# Shaping an antibody against a cold-shock protein

The starting design is an antibody Fv whose loops rest on the exposed aromatic side chains of a cold-shock protein and the charged residues around them.

Target: MATGTVDFFNDTGGYGFIETEDADEDVFFHMEDVGGPDLEEGQEVEFEIEDAPKGPRAKNLKRLE

Starting design: VH: EVQLVESGAEVKKPGSSVKVSCKASGGTFSEYGISWVRQAPGQGLEWMGRIYPEYGLTRYAQKFQGRVTITADESTSTAYMELSSLRSEDTAVYYCARALRGFSLSVLEYWGQGTTVTVSS VL: QSALTQPASVSGSLGQSVTISCTGTSSINIGKKIVSWYQQHPGKAPNLMIYDSNRASGVSNRFSGSKSGNTASLTISGLQAEDEADYYCSSSLGLKGVVFGGGTKLTVL

Co-folded model of the target and the binder:
Amino acid sequence: MATGTVDFFNDTGGYGFIETEDADEDVFFHMEDVGGPDLEEGQEVEFEIEDAPKGPRAKNLKRLE
Amino acid sequence: EVQLVESGAEVKKPGSSVKVSCKASGGTFSEYGISWVRQAPGQGLEWMGRIYPEYGLTRYAQKFQGRVTITADESTSTAYMELSSLRSEDTAVYYCARALRGFSLSVLEYWGQGTTVTVSS
Amino acid sequence: QSALTQPASVSGSLGQSVTISCTGTSSINIGKKIVSWYQQHPGKAPNLMIYDSNRASGVSNRFSGSKSGNTASLTISGLQAEDEADYYCSSSLGLKGVVFGGGTKLTVL
């Protein structure tokens, strides 16, 4: 389990990026991988990191607090 | 093979703007981040900002925030960097560079040949 | 001042090995970040050589990258005349973007 902060989120497009010390670069997420309701920029989250062909991607993303 | 070809050299007066183009060929344009990096005469490399064309996502170095605009046209596979309010300190070679992996914007695999911009009165 | 510290110059004799260092500042920790290395000959665009311990396509196995603590290292073995160039390290700083070291001029004696 990694933790980080939502750095950017496009609600209309359904994607964003997470800034984290648990990865060597920003981690992409798509809304299909988000558990629970709304996210917003600055939201602290926990997630799993999948190393994908286009770079690291978050799975099972959940908001903290 | 991926190639990045930049527009030709420019000579500008202080206070004006310059827009440099970077045309990509030989690969998928929209799925890879494009960065702009400049190099003043006799000095090191300085990252200015980047765009991820598929989502129109931009990020600018704090130093250039408010003066730089980076855009992309997917239909022509071309990225643009516009720098406004030019000063003599902006005299440099401006490079575009494409990221190694699409979501991973930190490693710059392919570089354009560079565009010389000279700012003088 | 660069956010990544590199020596201004290094030198080595043909056939020898050299190591170029790249250290984050006290506020910049590159220990868990990808560090990439670029070679630049005079009048030419930079060339990606190394990202972390991986060589870019077509790069000689004489080039290798390593990292310990907040310092990354580029090692060039079996120095050749063509290795004489400027070398830059780079890393991502998240919201602050991408930074380059100040560059190291390698002279082959």
């Amino acid at each position: 389990m990694a933790t980080g902060t939502v750095d950017f989120f496009n609600d209309t497009g359904g994607y964003g990026f997470i800034e984290t010390e648990d990865a060597d670069e920003d981690v992409f997420f798509h809304m299909e991988d988000v558990g629970g309701p709304d996210l917003e920029e600055g939201q602290e989250v926990e997630f799993e990191i999948e190393d994908a062909p286009k770079g690291p991607r978050a799975k099972n993303l959940k908001r903290l607090e | 093979e991926v190639q990045l070809v930049e527009s030709g050299a420019e000579v500008k007066k202080p206070g004006s703007s310059v827009k440099v183009s970077c045309k990509a060929s030989g690969g998928t344009f929209s799925e890879y981040g494009i960065s702009w990096v400049r190099q003043a005469p006799g000095q090191g490399l300085e990252w200015m900002g980047r765009i991820y064309p598929e989502y129109g996502l931009t990020r600018y170095a704090q130093k250039f925030q408010g003066r730089v605009t980076i855009t992309a046209d997917e239909s022509t596979s071309t990225a643009y960097m516009e720098l406004s309010s030019l000063r003599s300190e902006d005299t440099a070679v401006y490079y575009c560079a494409r990221a190694l992996r699409g979501f991973s914007l930190s490693v710059l695999e392919y570089w354009g040949q560079g565009t010389t911009v000279t700012v003088s009165s | 001042q660069s956010a990544l510290t590199q020596p201004a110059s290094v030198s080595g004799s043909l056939g020898q090995s050299v190591t170029i260092s790249c250290t984050g500042t006290s506020s910049i920790n590159i220990g868990k970040k990808i560090v990439s290395w670029y070679q630049q000959h005079p009048g030419k665009a930079p060339n990606l050589m190394i990202y972390d311990s991986n060589r870019a396509s077509g790069v000689s196995n004489r080039f290798s990258g390593s990292k310990s603590g907040n310092t990354a290292s580029l090692t060039i073995s079996g120095l050749q005349a063509e290795d004489e160039a400027d070398y830059y390290c780079s890393s991502s700083l998240g919201l602050k973007g991408v930074v380059f070291g100040g560059g190291t001029k390698l002279t082959v004696l």

Numbering runs sequentially along each chain. Heavy-chain Tyr55, Leu57 and Phe103 cover target Phe8, Tyr15, Phe17 and Phe28. Heavy-chain glutamates pair with target Lys54, while the light chain meets the acidic loop around target Asp24.

All structures and outcomes here come from computation, with no affinity measured. Each variant builds on the best design so far, the parent.

## Variant 1: What comes of methionine in place of heavy-chain Tyr55 and lysine in place of heavy-chain Leu105?

Result: Predicted affinity is lower, and the parent stays. Tyr55 packs against target Tyr15 and Phe28, and methionine may replace that ring poorly, but the variant cannot be placed reliably.

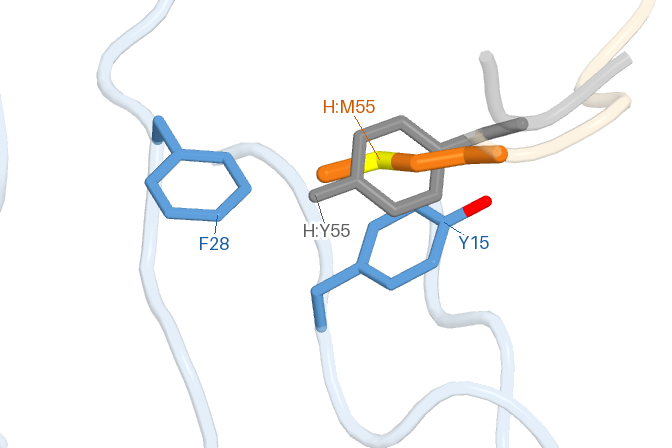
Heavy-chain Met55 (new, orange) and Tyr55 (old, gray) beside target Tyr15 and Phe28 (blue). Throughout, dashed lines are the polar contacts of just the one model drawn; some don't hold up in repeat predictions, and the text doesn't count them.

## Variant 2: What about glutamate in place of heavy-chain Phe103, threonine in place of light-chain Ile34 and arginine in place of light-chain Leu95?

Result: Predicted affinity drops, and the pose is uncertain. The parent's Phe103 lies against target Phe28 and Lys54, its Ile34 against Asp24, and its Leu95 against Asp7 and Glu19. Polar replacements probably sacrifice that packing.

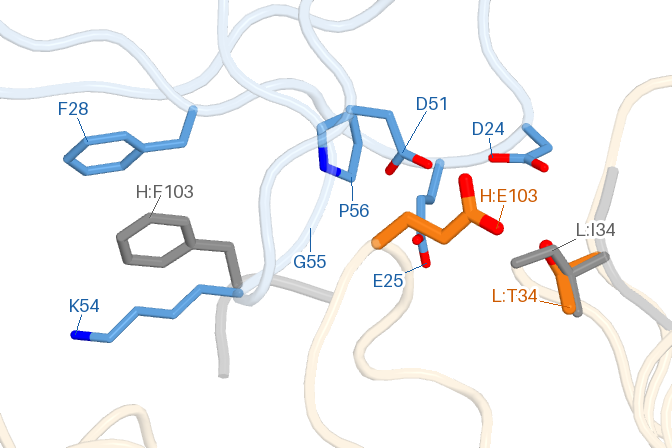
Heavy-chain Glu103 and light-chain Thr34, overlaid on the parent's pose near target Asp24, Phe28 and Lys54.

## Variant 3: How do glycine in place of heavy-chain Arg101, leucine in place of heavy-chain Phe103 and arginine in place of light-chain Lys33 fare?

Result: They lower predicted affinity, leaving no dependable pose. Glycine cannot keep Arg101's salt bridge to target Asp51, leucine offers target Phe28 no ring, and Lys33's hydrogen bonds to the target backbone may also suffer.

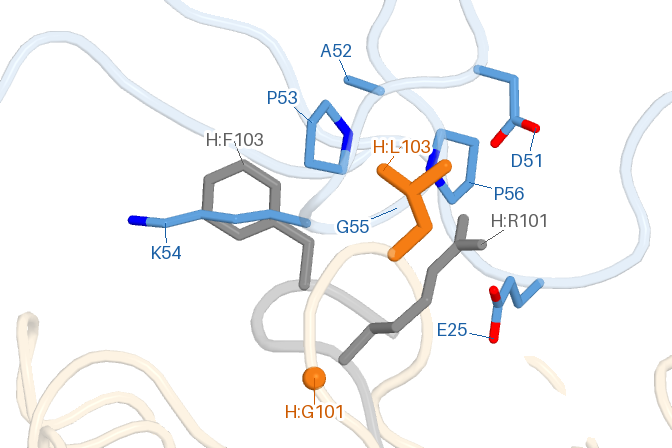
Heavy-chain Leu103 and Gly101, overlaid on the parent's pose near target Asp51 and Lys54.

## Variant 4: What follows from proline in place of heavy-chain Gly102 and leucine in place of light-chain Ile34?

Result: Predicted affinity is higher, and both changes carry forward. Proline packs against target Lys54, which glycine only grazes, and may stiffen the loop. Leucine keeps the packing with target Asp24 and adds a backbone hydrogen bond there. Together they apparently outweigh salt bridges lost elsewhere.

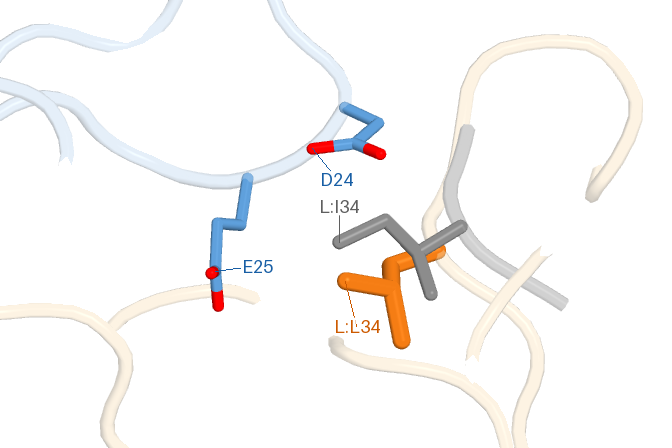
Leucine in place of light-chain Ile34, beside target Asp24 and Glu25.

## Variant 5: What happens with aspartate in place of heavy-chain Phe103 and lysine in place of light-chain Gly94?

Result: Predicted affinity is far lower, with no clear placement. A short acid seems ill suited to Phe103's seat against target Phe28, Lys54 and Gly55, though the added lysine near target Asp26 could contribute.

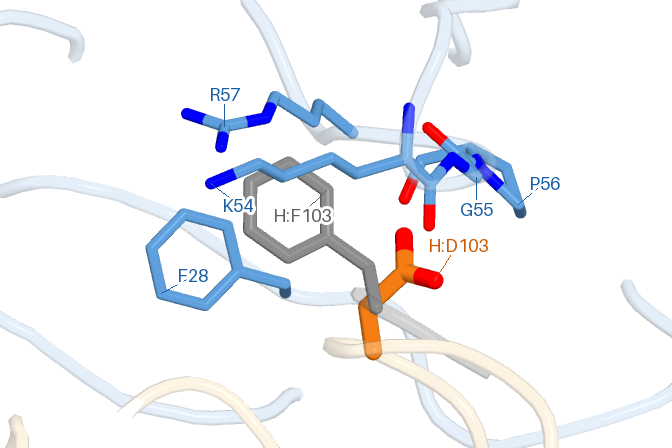
Aspartate in place of heavy-chain Phe103, beside target Phe28 and Lys54.

## Variant 6: What of arginine in place of heavy-chain Phe103, serine in place of heavy-chain Leu105 and isoleucine in place of light-chain Leu34?

Result: The combination has lower predicted affinity and an unresolved pose. It removes hydrophobic partners of target Phe28 and Phe17 and undoes the recent change beside target Asp24. Any of these could matter.

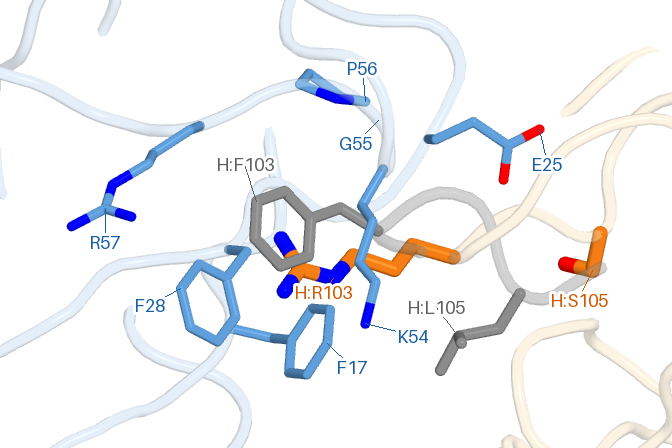
New heavy-chain Arg103 and Ser105 near target Phe17, Phe28 and Lys54.

## Variant 7: Where do arginine in place of heavy-chain Pro102 and tyrosine in place of heavy-chain Ser106 lead?

Result: Predicted affinity falls sharply, and no reliable pose emerges. Arginine may repel target Lys54, where proline packs, while tyrosine may be too bulky for serine's hydrogen bond to target Glu25.

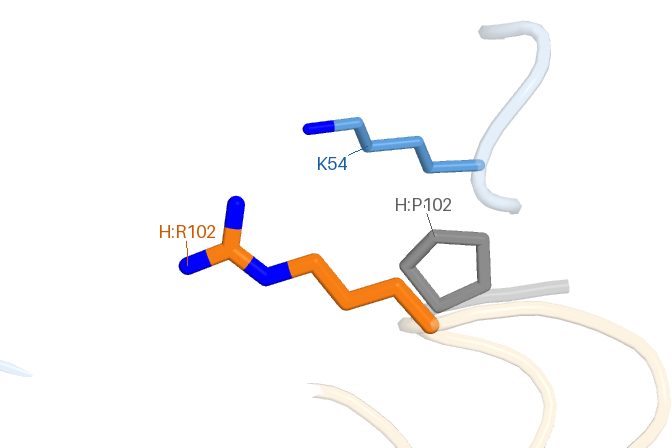
Arginine in place of heavy-chain Pro102, beside target Lys54.

## Variant 8: What about isoleucine in place of heavy-chain Leu100 and tyrosine in place of light-chain Leu95?

Result: Higher predicted affinity makes this the parent. Position 100 still has no steady contact, and tyrosine keeps leucine's contacts with target Phe8, Phe17 and Asp26. The benefit may be indirect, as heavy-chain Leu57 gains packing with target Asn10 and heavy-chain Leu105 engages target Glu25.

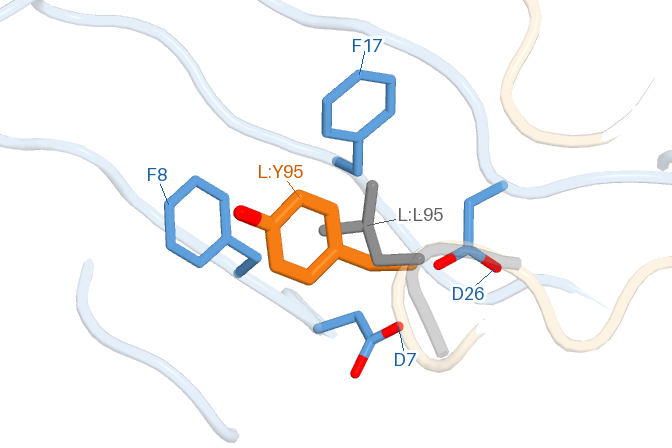
Tyrosine in place of light-chain Leu95, beside target Phe8, Phe17 and Asp26.

## Variant 9: How do leucine in place of heavy-chain Tyr55, isoleucine in place of heavy-chain Leu105 and asparagine in place of light-chain Ser92 fare?

Result: Predicted affinity is lower. Leu55 still packs against target Tyr15 and adds Phe28. However, Ile105 and Asn92 give up packing with target Glu25, and the latter's hydrogen bond moves to target Asp26, possibly loosening the hold on that loop.

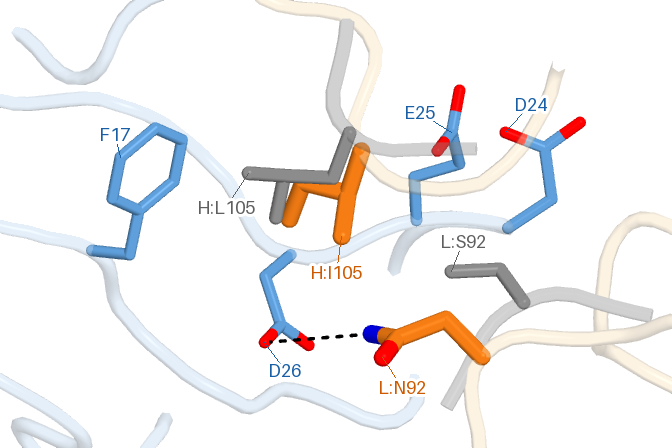
New heavy-chain Ile105 and light-chain Asn92 near target Phe17, Glu25 and Asp26.

## Variant 10: What comes of leucine in place of heavy-chain Phe103, phenylalanine in place of light-chain Ile28 and lysine in place of light-chain Leu34?

Result: Much lower predicted affinity accompanies an uncertain pose. Ile28 has no steady contact, so likelier causes are losing Phe103's ring against target Phe28 and Arg57, or Leu34's fit against target Asp24 and Glu25.

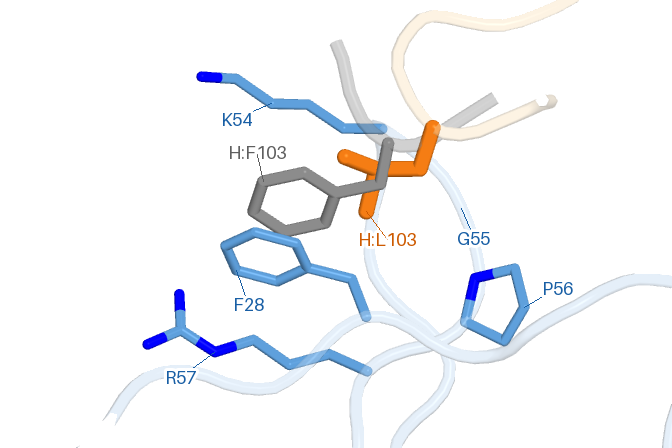
Leucine in place of heavy-chain Phe103, beside target Phe28, Lys54 and Arg57.

## Variant 11: What happens with leucine in place of heavy-chain Tyr52 and histidine in place of heavy-chain Arg101?

Result: The pair lowers predicted affinity. Leucine gains packing with target Phe17, but histidine scarcely reaches target Lys54, where arginine lies along Lys54 and Gly55. Side-chain length may matter here.

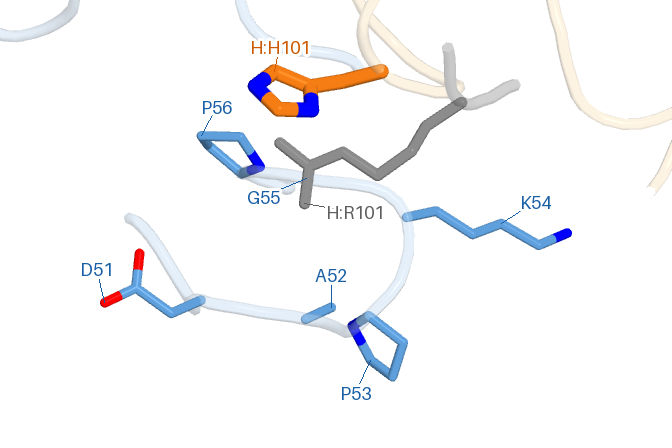
Histidine in place of heavy-chain Arg101, near target Lys54 and Gly55.

## Variant 12: What of leucine in place of heavy-chain Thr58, methionine in place of heavy-chain Leu108 and tyrosine in place of light-chain Ser92?

Result: Predicted affinity rises, and all three changes stay. Only position 92 steadily touches the target, trading serine's contacts with target Glu25 for a hydrogen bond to Asp7 and packing against Asp26. Tyrosine's reach may help, though its effect is not isolated.

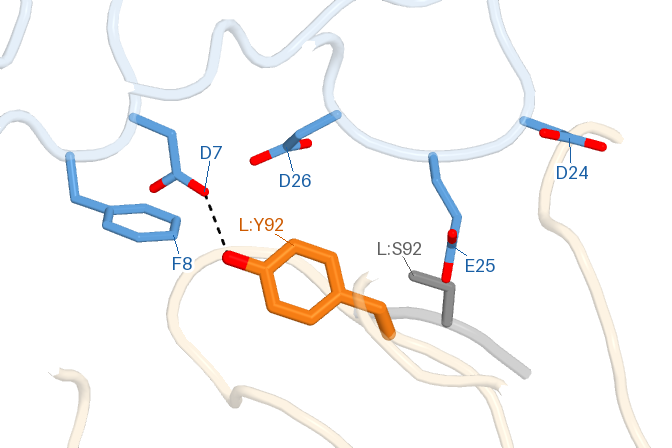
Tyrosine in place of light-chain Ser92, near target Asp7, Glu25 and Asp26.

## Variant 13: What follows from isoleucine in place of heavy-chain Val107, aspartate in place of heavy-chain Glu109 and asparagine in place of light-chain Ile28?

Result: Predicted affinity is far lower, and the placement becomes unreliable. None of the replaced residues steadily touches the target, so contacts do not explain this.

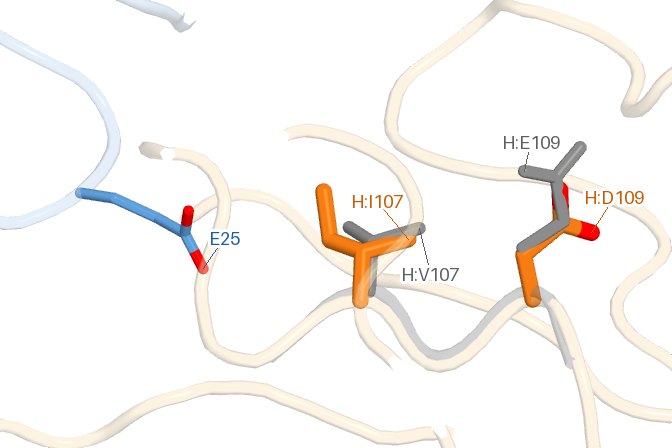
Heavy-chain Ile107 and Asp109, overlaid on the parent's pose near target Glu25.

## Variant 14: In the heavy chain, what about tyrosine in place of Arg50, tryptophan in place of Phe103 and arginine in place of Leu105?

Result: Predicted affinity comes out lower. Tryptophan preserves phenylalanine's contacts, and Tyr50 makes no lasting ones. Arg105 gains salt bridges to target Asp7 and Asp26 but loses leucine's contacts with target Phe8 and Glu25, perhaps a poor trade.

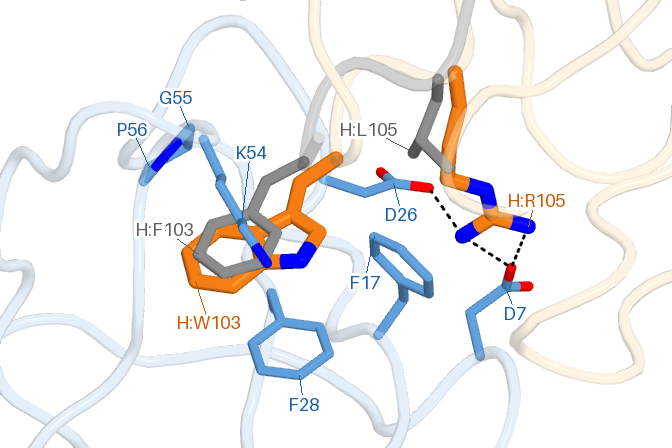
New heavy-chain Trp103 and Arg105 near target Asp7, Asp26 and Phe28.

## Variant 15: In the heavy chain, what comes of asparagine in place of Leu57, aspartate in place of Pro102 and histidine in place of Leu105?

Result: Predicted affinity drops steeply, without a trustworthy pose. Both leucines cover target Phe8 and Phe17, and proline rests against target Lys54. Polar side chains probably fit these surfaces poorly.

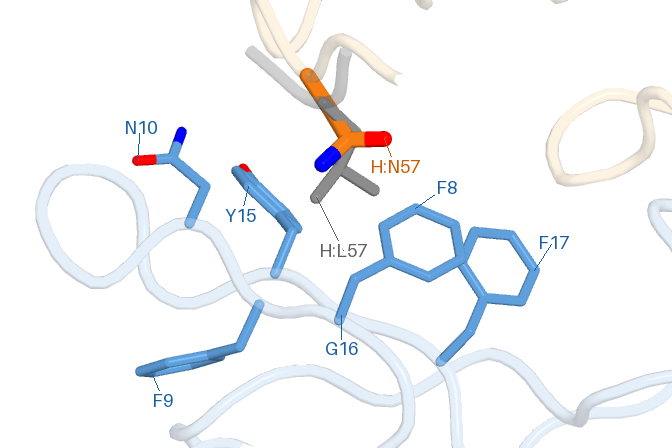
Heavy-chain Asn57, overlaid on the parent's pose near target Phe8, Tyr15 and Phe17.

## Variant 16: In the heavy chain, how do valine in place of Leu57, tyrosine in place of Arg59 and lysine in place of Ser104 fare?

Result: They give far lower predicted affinity. The shorter valine misses target Phe9 and Asn10, and tyrosine forfeits the salt bridge to target Asp7. Lysine's new bridges to target Asp24 and Glu25 apparently cannot compensate.

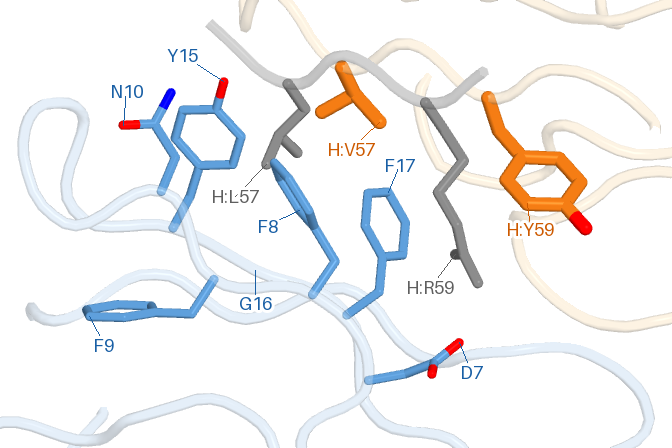
New heavy-chain Val57 and Tyr59 near target Asp7, Phe9 and Asn10.

## Variant 17: In the heavy chain, what happens with leucine in place of Pro53, glutamate in place of Ala99 and aspartate in place of Glu109?

Result: Predicted affinity is higher, and the changes are kept. None makes steady target contact, yet the pose shifts, perhaps through reshaped loops. Heavy-chain Tyr52 leaves target Phe17 and, with heavy-chain Glu54, engages target Lys54. Heavy-chain Tyr55 hydrogen-bonds to target Arg57. Heavy-chain Asp109 also appears in variant 13, so it cannot alone decide both outcomes.

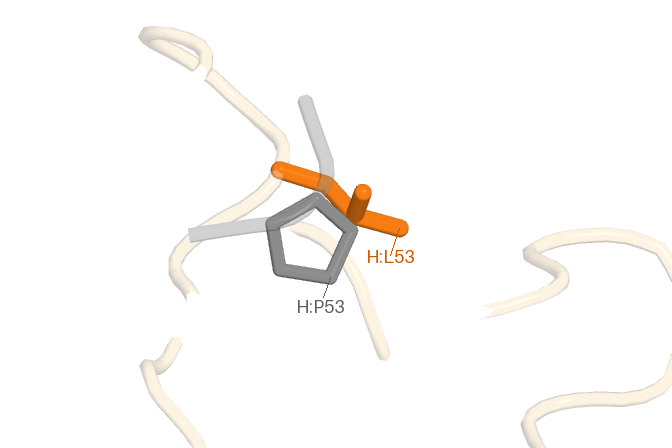
Leucine in place of heavy-chain Pro53, with the old binder overlaid on the new pose.

## Variant 18: What follows from glutamate in place of heavy-chain Arg101, serine in place of heavy-chain Phe103 and isoleucine in place of light-chain Tyr92?

Result: Predicted affinity is much lower, and the pose is undetermined. Glutamate may repel target Glu25, arginine's salt-bridge partner, while the other changes remove rings that meet target Phe28 and Phe17.

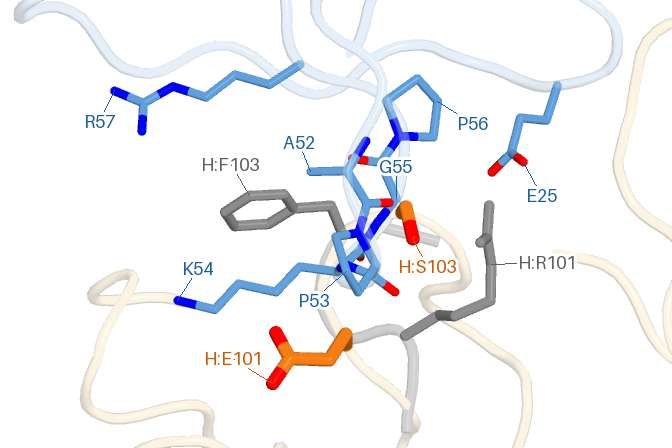
Heavy-chain Ser103 and Glu101, overlaid on the parent's pose near target Glu25 and Lys54.

## What this target wants

Variant 17 is the best overall and inherits the changes of variants 4, 8 and 12. Its predicted affinity is far higher than the starting design's, with moderate confidence in the modelled interface.

Final design: VH: EVQLVESGAEVKKPGSSVKVSCKASGGTFSEYGISWVRQAPGQGLEWMGRIYLEYGLLRYAQKFQGRVTITADESTSTAYMELSSLRSEDTAVYYCAREIRPFSLSVMDYWGQGTTVTVSS VL: QSALTQPASVSGSLGQSVTISCTGTSSINIGKKLVSWYQQHPGKAPNLMIYDSNRASGVSNRFSGSKSGNTASLTISGLQAEDEADYYCSSYLGYKGVVFGGGTKLTVL

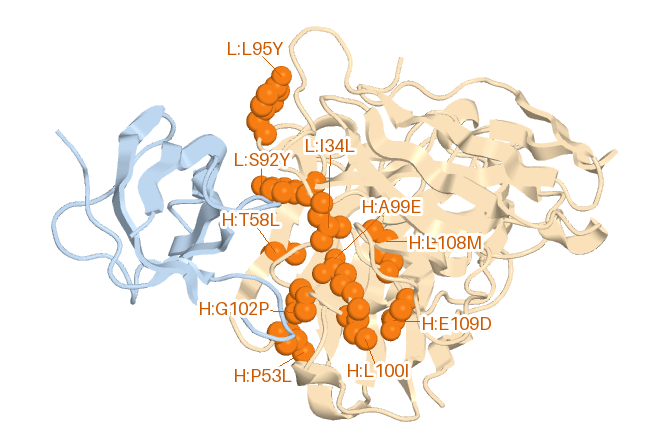
The final complex, with the target pale blue, the binder pale orange and changed side chains as orange spheres.

The predictions favor hydrophobic cover for the target's aromatic face: heavy-chain Phe103 against target Phe28 and the Lys54 loop, heavy-chain Leu57 against target Tyr15 and Phe28, and heavy-chain Leu105 and light-chain Tyr92 against target Phe17.

Around that core, they favor long, positive heavy-chain Arg101 pairing with target Glu25, and light-chain Leu34 and neighboring lysines along the acidic stretch. Target Lys54 is met by rigid Pro102, hydrogen-bonding Tyr52 and acidic Glu54, all from the heavy chain.

They disfavor non-aromatic residues at heavy-chain 103, replacing heavy-chain Leu57 or Leu105, and trading packing for extra salt bridges. Because changes always come in groups, these preferences remain inferences, and even positions without steady contact can move predicted affinity either way.